# Fitting a nanobody to a phage tail assembly chaperone

This site on a phage tail assembly chaperone poses a mixed chemical problem. Its helices display tryptophans and aliphatic side chains among acidic and basic ones, beside a polar loop. A binder has to cover the greasy parts without burying charges or hydrogen-bonding groups unpartnered.

Target: MAAKKLNLKALASSATAGFRTKSVTVAEWEGVAVVLREPSSMAWVEWRQIIKPGEDEAAGKPPSAAQEARRNIDADVVLFIDVLLDEDGQHVFTAEDKELVAGIYGPVHARLLKQALDLSTSPEDAEKKPESQTPNS

Starting nanobody: QLQLVESGGGLVQAGGSLRLSCTASGSADFMGWFRQGPGKEREFVAVIVGKRGRTYYVDSVKGRFTISRDNAKNTLYLQMNSLKSEDTAVYYCAARNFEDAEAYFYWGKGTRVTVSS

A model of the two together, with the target as the first chain:
């Protein structure tokens, strides 16, 4: 009826449209189920902007350990926010949450990001149908 | 600590090819190449991430450079074809594991590539 006939824009615009996804259960978050998806092209664009050297590195100075660690966290957070969806396929965090997520970023987030990156689409993988996998136990 | 050793740099004529190698002392989730040209910032060149080895390149090298990895040897490669003078730089290998609590990149000492006309 109307929902089915008007669904094309919603389908094409959904956060999961055209991406490989995987459902996982996060024991550390009281067993909640989330959907991981591979990073978008725009997330990779932002990631590349973050990992480039700062002014000190351009002048030949090595970054401090703190500067390097913060840059790596900021880069991971951009990807993490992009890949983490709820069961309804909606982003759990948005770009406005970057500082919040950076402040709590830890082993659970890194694990989820790694799982999302392992979904990566390559030219070879793009010829295969997407797979949904059961949550990790 | 993860150690990275680059090799394969040298002098090459414009239009030529070079293959850079980087041997890591252990495995890494992320491995990539960065470069720093004379008077320029160190810039991203290419990265290979994840088990499936998804690759990303800076636009200026797409179609000319190919990043690849031999996981059994913990070795990262950069095949550079159709070299241009603007490719002259010190090339650095970088690696990290995303689950590392410190989230540091490990860097090699670099290998110099000079492209002459």
């Amino acid at each position: 009826m109307a929902a089915k006939k008007l669904n094309l824009k919603a389908l094409a615009s959904s956060a999961t449209a055209g991406f490989r996804t995987k459902s996982v259960t996060v024991a550390e978050w009281e067993g909640v189920a989330v959907v991981l998806r591979e990073p978008s092209s725009m997330a990779w664009v932002e990631w590349r902007q973050i990992i480039k050297p700062g002014e000190d590195e351009a002048a030949g100075k090595p970054p401090s350990a703190a500067q390097e660690a913060r840059r790596n966290i900021d880069a991971d957070v951009v990807l993490f926010i992009d890949v983490l969806l709820d069961e309804d396929g909606q982003h759990v965090f948005t770009a406005e949450d970057k500082e919040l997520v950076a402040g709590i970023y830890g082993p659970v987030h890194a694990r989820l990001l790694k799982q999302a990156l392992d979904l990566s689409t390559s030219p070879e993988d793009a010829e295969k149908k997407p797979e949904s996998q059961t949550p990790n136990s | 600590q993860l150690q990275l050793v680059e090799s394969g740099g040298g002098l090459v004529q414009a239009g030529g090819s070079l293959r850079l190698s980087c041997t890591a002392s252990g495995s890494a989730d992320f491995m990539g190449w960065f470069r720093q040209g004379p008077g320029k910032e160190r810039e991203f060149v290419a990265v290979i991430v994840g088990k499936r080895g998804r690759t990303y390149y800076v636009d200026s090298v797409k179609g000319r450079f190919t990043i690849s990895r031999d996981n059994a040897k913990n070795t990262l490669y950069l095949q550079m074809n159709s070299l241009k003078s603007e490719d002259t730089a010190v090339y650095y290998c970088a690696a990290r594991n995303f689950e590392d609590a410190e989230a540091y990149f490990y860097w090699g000492k670099g290998t110099r590539v000079t492209v002459s006309s």

All structures and binding outcomes here are computational estimates, and none has been measured. Numbering is sequential along each chain, with no antibody scheme. Mutated residues always belong to the binder, and each candidate is compared with the parent sequence, the best design so far.

## Arg54Gly

Arg54, in CDR2, forms a salt bridge with target Glu38 and rests against Ser120. In silico, the variant's affinity improves greatly, and it becomes the parent sequence. The pose shifts, and Gly54 makes a backbone-to-backbone hydrogen bond with target Ser120. Removing the side chain probably lets the two loops approach closely, outweighing the lost salt bridge.

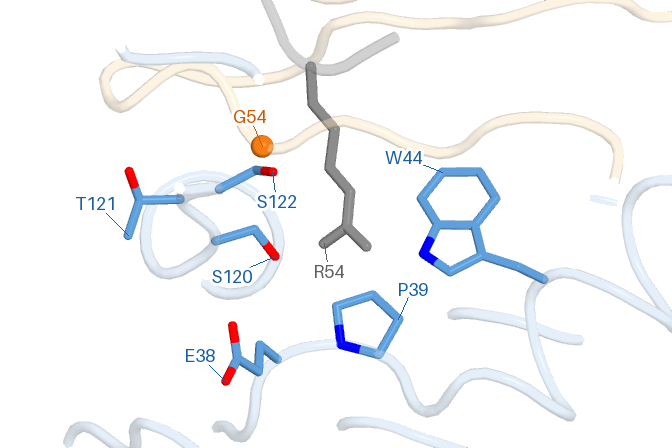
Arg54Gly near target Glu38 and Ser120, with the old side chain gray, the new residue orange and target residues blue. In every panel, a dashed line is a polar contact in that particular model; the text counts only contacts that most of the models share.

## Gly54Arg + Glu99Asp + Tyr104Lys

Gly54 bonds to target Ser120. In CDR3, Glu99 lies against target Ala110, Arg111 and Lys114, while Tyr104 grazes Ala65 and Asn72. The change is predicted to hurt binding badly. No reliable pose emerges, though reversing the glycine mutation is the obvious suspect.

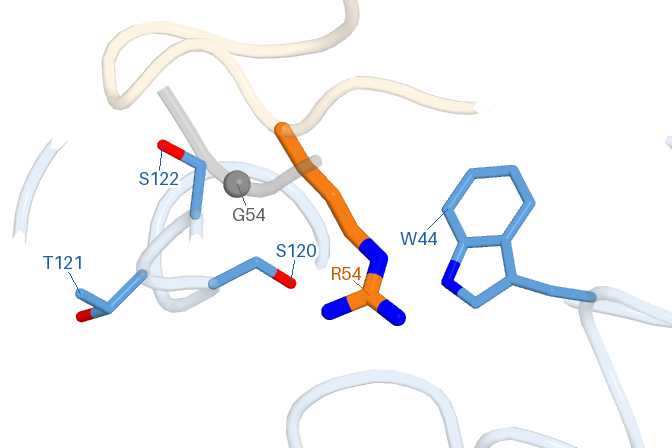
Gly54Arg beside target Trp44 and Ser120.

## Asp29Thr + Gly54Leu

Asp29, in CDR1, pairs with target Lys114, and Gly54 meets the target's Ser120 backbone. In the model, this pair seems strongly unfavorable to binding. The complex cannot be placed confidently. Leucine may crowd the loop, but the missing Asp29 charge could also matter.

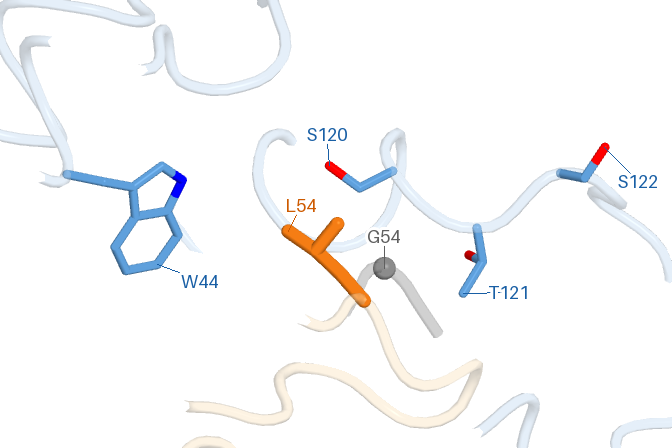
Gly54Leu beside target Trp44 and Ser120.

## Tyr56Glu + Phe98His + Tyr104Val

Tyr56 contacts target Trp44 and hydrogen-bonds to Arg48, Phe98 covers target Asp76, Leu113 and Leu117, and Tyr104 is peripheral. Together, the mutations appear to disfavor predicted binding heavily. Glu56 keeps target Trp44 but loses the Arg48 bond, and His98 loses Asp76. More polar side chains probably suit these hydrophobic patches poorly.

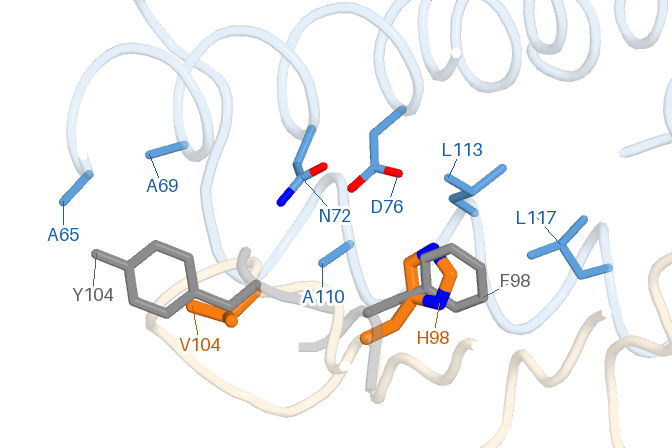
Phe98His and Tyr104Val with target Asn72, Asp76, Leu113 and Leu117.

## Ala103Tyr

Ala103 hydrogen-bonds through its backbone to target Asn72. The variant's computed affinity is on par with the parent sequence, which is retained. Tyr103 keeps that bond and reaches target Ile73 and Tyr105, so extra contact need not bring a gain.

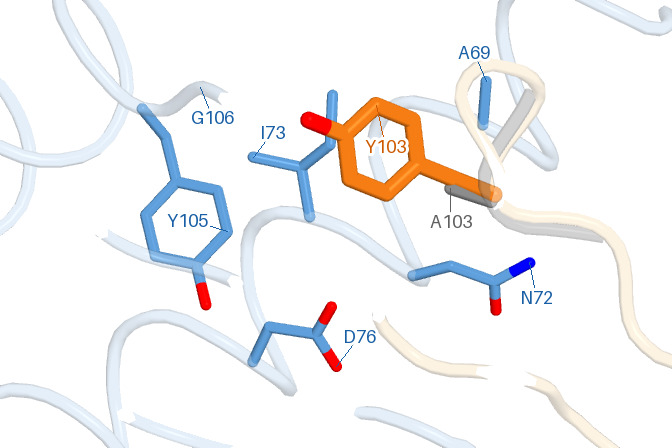
Ala103Tyr near target Asn72, Ile73 and Tyr105.

## Gly53Lys + Tyr56Val + Glu99Met

Gly53 skims the target's Ser120 to Ser122 stretch, Tyr56 engages target Trp44 and Arg48, and Glu99 lies along the target's Lys114 helix. The change sharply hurts modelled binding. Lys53 adds little, Val56 loses the bond to target Arg48, and Met99 leaves Lys114. Giving up polar partners for these basic residues is a plausible cause.

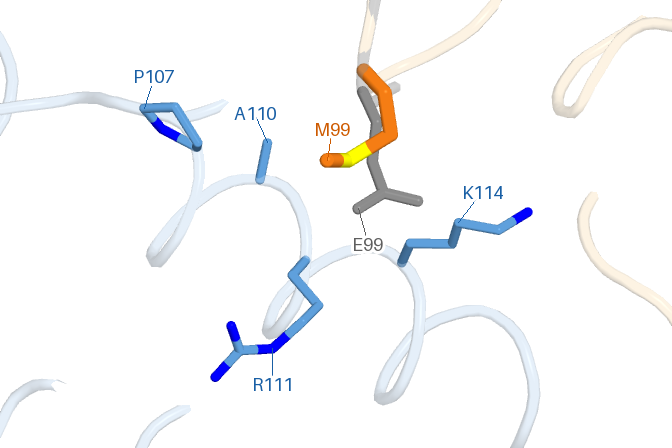
Glu99Met near target Ala110, Arg111 and Lys114.

## Thr55Tyr + Tyr56Trp

Thr55 only brushes target Ser122, while Tyr56 meets target Trp44 and Arg48. Placed in the parent sequence, the pair seems highly unfavorable to predicted binding. Tyr55 finds no stable partner. Trp56 touches target Trp44 and Ser120, but the Arg48 bond disappears, as does binder Gly54's backbone bond. Added bulk may push the loops apart.

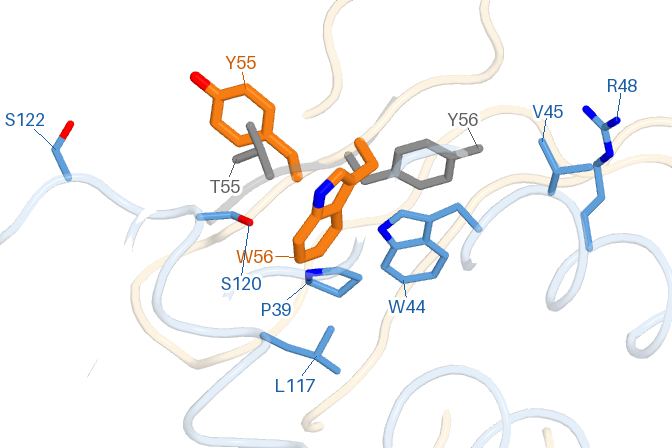
Thr55Tyr and Tyr56Trp with target Trp44, Arg48 and Ser120.

## Phe30Val + Phe98Arg + Phe105Leu

These phenylalanines contact, respectively, target Trp47, the patch around Leu113 and Leu117, and Asn72. As a set, the mutations appear to disfavor computed binding severely. There is no dependable pose to interpret, but removing aromatic surface while putting a charge beside leucines is likely costly.

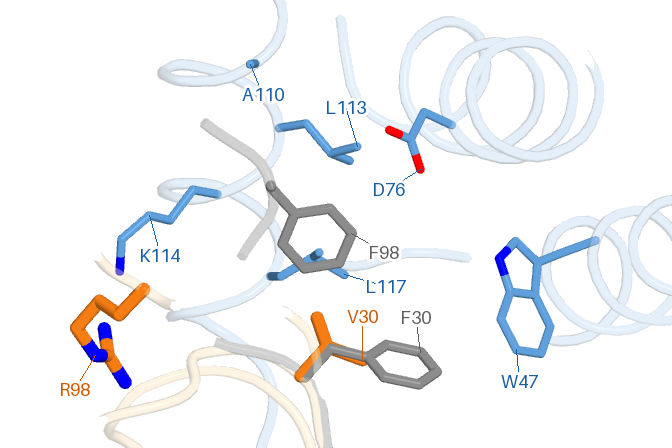
Phe30Val and Phe98Arg, laid onto the parent's pose, near target Trp47, Leu113 and Leu117.

## Arg52Gly + Glu99Asp

Arg52 hydrogen-bonds to the target's Asp118 backbone and touches Thr121, while Glu99 spans target Ala110, Arg111 and Lys114. In silico, affinity declines. Gly52 retains only glancing contacts, and Asp99 trades its packing for a salt bridge with target Lys114. That bridge apparently cannot repay the losses.

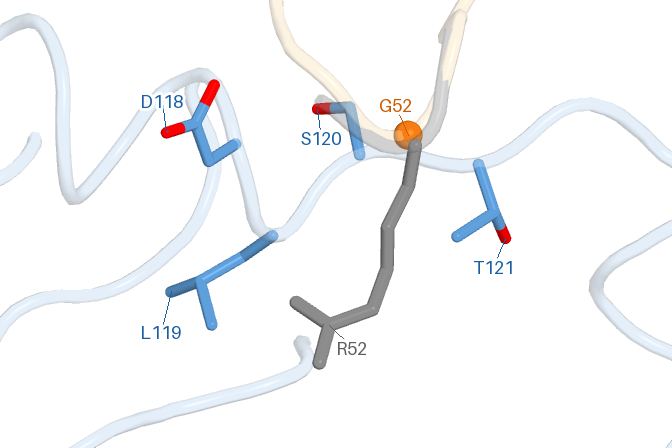
Arg52Gly near target Asp118 and Thr121.

## Lys51Ser + Glu99Asn + Asp100Gly

Lys51 leans on target Asp118 and bonds to it through the binder backbone. Glu99 lines the target's Lys114 helix, and Asp100 has no consistent partner. The change is expected to hurt binding. Ser51 keeps only the backbone bond, while Asn99 and Gly100 just graze target Ala110. Lost packing and charge complementarity may both contribute.

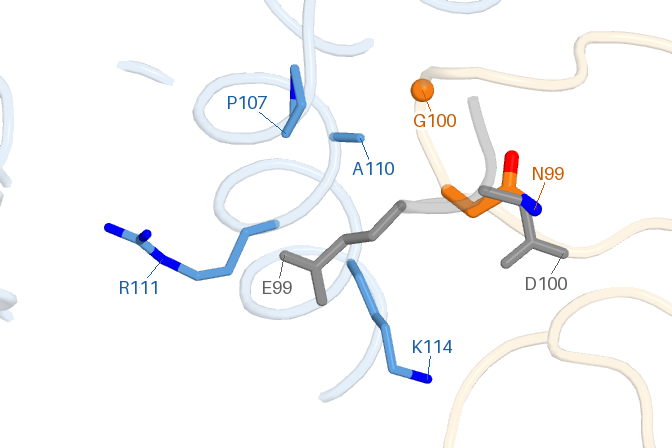
Glu99Asn and Asp100Gly near target Ala110, Arg111 and Lys114.

## Phe98Leu + Ala103Tyr + Tyr104Lys

Phe98 covers target Asp76, Leu113 and Leu117, Ala103 bonds to target Asn72, and Tyr104 makes only light contact. The combination seems favorable to predicted binding and becomes the parent sequence.

Leu98 sits against target Leu113, Lys114 and Leu117, and Tyr103 against target Ala69, Ile73 and Tyr105. Lys104 stays peripheral. Binder Phe30 gains target Trp44 and Leu117, and binder Glu99 forms a salt bridge with Lys114. Leucine may let its neighbors settle closer. Ala103Tyr alone is neutral in the model, so the gain probably needs at least one of the other mutations.

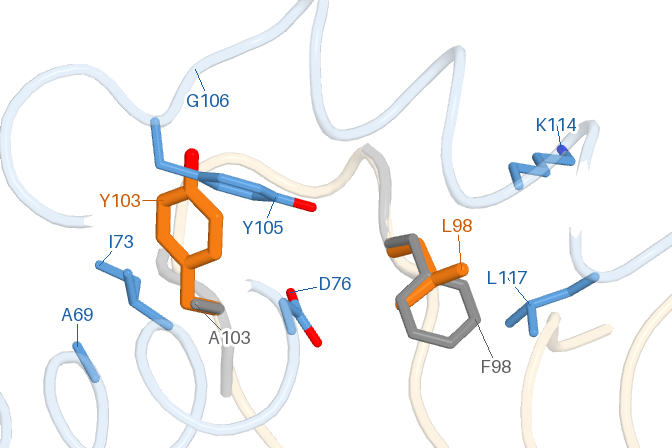
Phe98Leu and Ala103Tyr with target Ile73, Tyr105, Lys114 and Leu117.

## Arg52Gly + Gly54Arg + Lys104Ala

Arg52 touches target Thr121 near the like-charged Arg20, Gly54 bonds to target Ser120, and Lys104 brushes target Asn72. Taken together, these mutations appear to disfavor modelled binding strongly. The pose shifts, Arg54 lands on target Trp44 close to Arg48, and binder framework residues Phe34, Phe44 and Val47 lose hydrophobic contacts. Bulk and charge repulsion at position 54 are likely contributors.

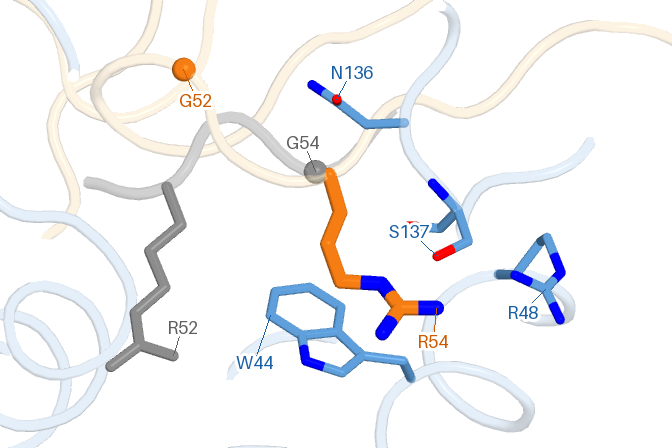
Arg52Gly and Gly54Arg near target Trp44 and Arg48, with the old binder laid onto the new pose.

## Arg96Tyr + Tyr103Lys

Arg96 forms a salt bridge with target Asp76. Tyr103 covers target Ala69, Ile73 and Tyr105 and bonds to Asn72. Computed affinity improves, and both mutations are carried forward.

Tyr96 nestles against target Asn72 and Asp76, hydrogen-bonding to the latter. Lys103 takes over the salt bridge while keeping target Ala69, Ile73 and the Asn72 bond. The mutations look complementary, since relocating the positive charge frees position 96 for packing, although neither is tested alone.

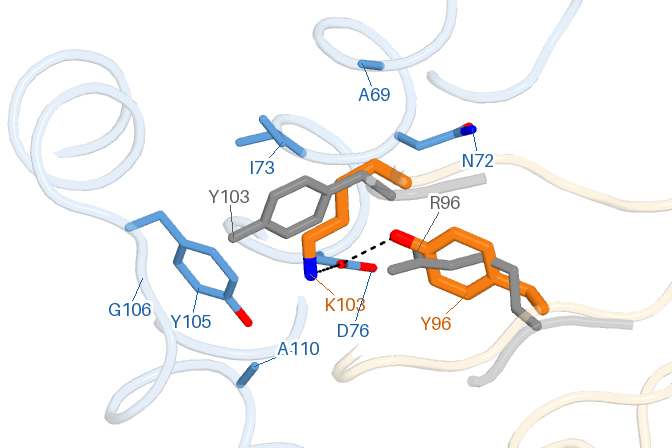
Arg96Tyr and Tyr103Lys around target Asn72, Ile73 and Asp76.

## Phe30Leu + Gly53Glu + Tyr96Leu

Phe30 contacts target Trp44, Trp47 and Leu117, Gly53 now shares a backbone bond with target Ser122, and Tyr96 engages target Asn72 and Asp76. The change hurts predicted binding. Leu30 loses target Leu117, Glu53 loses the backbone bond, and Leu96 scarcely reaches target Asp76. Any of these losses could be responsible.

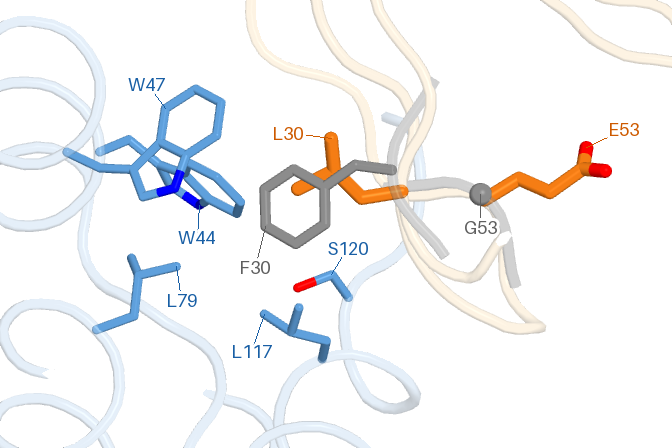
Phe30Leu and Gly53Glu with target Trp44, Trp47, Leu117 and Ser120.

## Tyr96Gly + Lys104Arg

Tyr96 holds target Asn72 and Asp76, while Lys104 skims target Glu68 and Asn72. In the model, the pair seems very unfavorable to binding. Gly96 makes no lasting contact, and Arg104 remains marginal. Losing the tyrosine's ring and hydroxyl is the likelier cause.

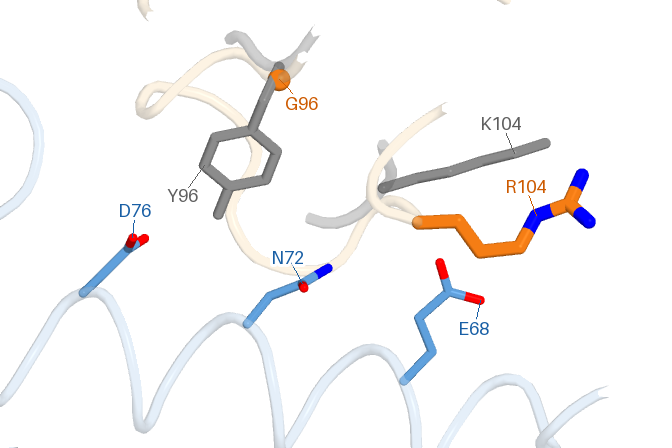
Tyr96Gly and Lys104Arg near target Glu68, Asn72 and Asp76.

## Arg52Ser + Gly53Tyr + Glu99Asp

Arg52 rests on target Asp118 and Thr121 and, like Gly53, bonds to the target's Ser122 backbone. Glu99 contacts target Ala110 and pairs with Lys114. Jointly, the mutations appear to disfavor computed binding. Ser52 exchanges the bond to target Ser122 for one to Asp118, Tyr53 keeps its backbone bond, and Asp99 loses the salt bridge. Aspartate may be too short to combine packing with charge pairing.

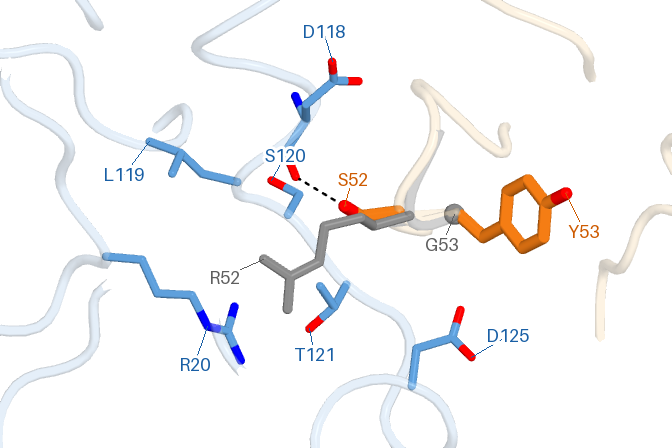
Arg52Ser and Gly53Tyr near target Arg20, Asp118 and Thr121.

## What this target wants

The best design carries Arg54Gly + Arg96Tyr + Phe98Leu + Ala103Lys + Tyr104Lys. Its predicted binding is far better than the starting nanobody's, and its interface is modelled with confidence.

Final sequence: QLQLVESGGGLVQAGGSLRLSCTASGSADFMGWFRQGPGKEREFVAVIVGKRGGTYYVDSVKGRFTISRDNAKNTLYLQMNSLKSEDTAVYYCAAYNLEDAEKKFYWGKGTRVTVSS

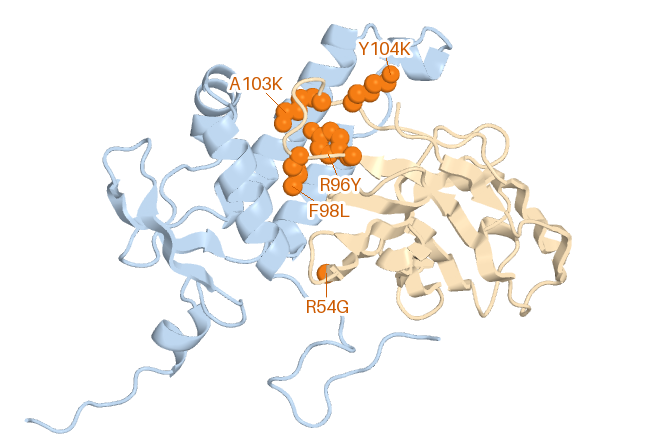
The final complex, with the target pale blue, the binder pale orange and side chains that differ from the start as orange spheres.

The predictions favor a hydrophobic center. Binder Phe30, Phe34, Phe44, Val47, Val49 and Tyr56 cover target Trp44, Trp47 and Ile51, while binder Leu98 meets target Leu113 and Leu117. Beside this, CDR2 pairs its backbone with the target's Ser120 to Ser122 stretch, supported by binder Lys51 and Arg52. Glycine at position 54 is the only gain traced to a single mutation.

Around that center, the models prefer polar side chains that also pack: binder Asp29 and Glu99 against target Lys114, and binder Tyr96 and Lys103 against target Asp76. Binder position 104 contributes little direct contact.

The predictions argue against bulk at binder position 54, replacing Tyr56 or Phe30, shrinking Arg52 or Tyr96, polar residues at 98, and shortening or neutralizing Glu99. Most of these cautions come from combined mutations, so each is less certain individually.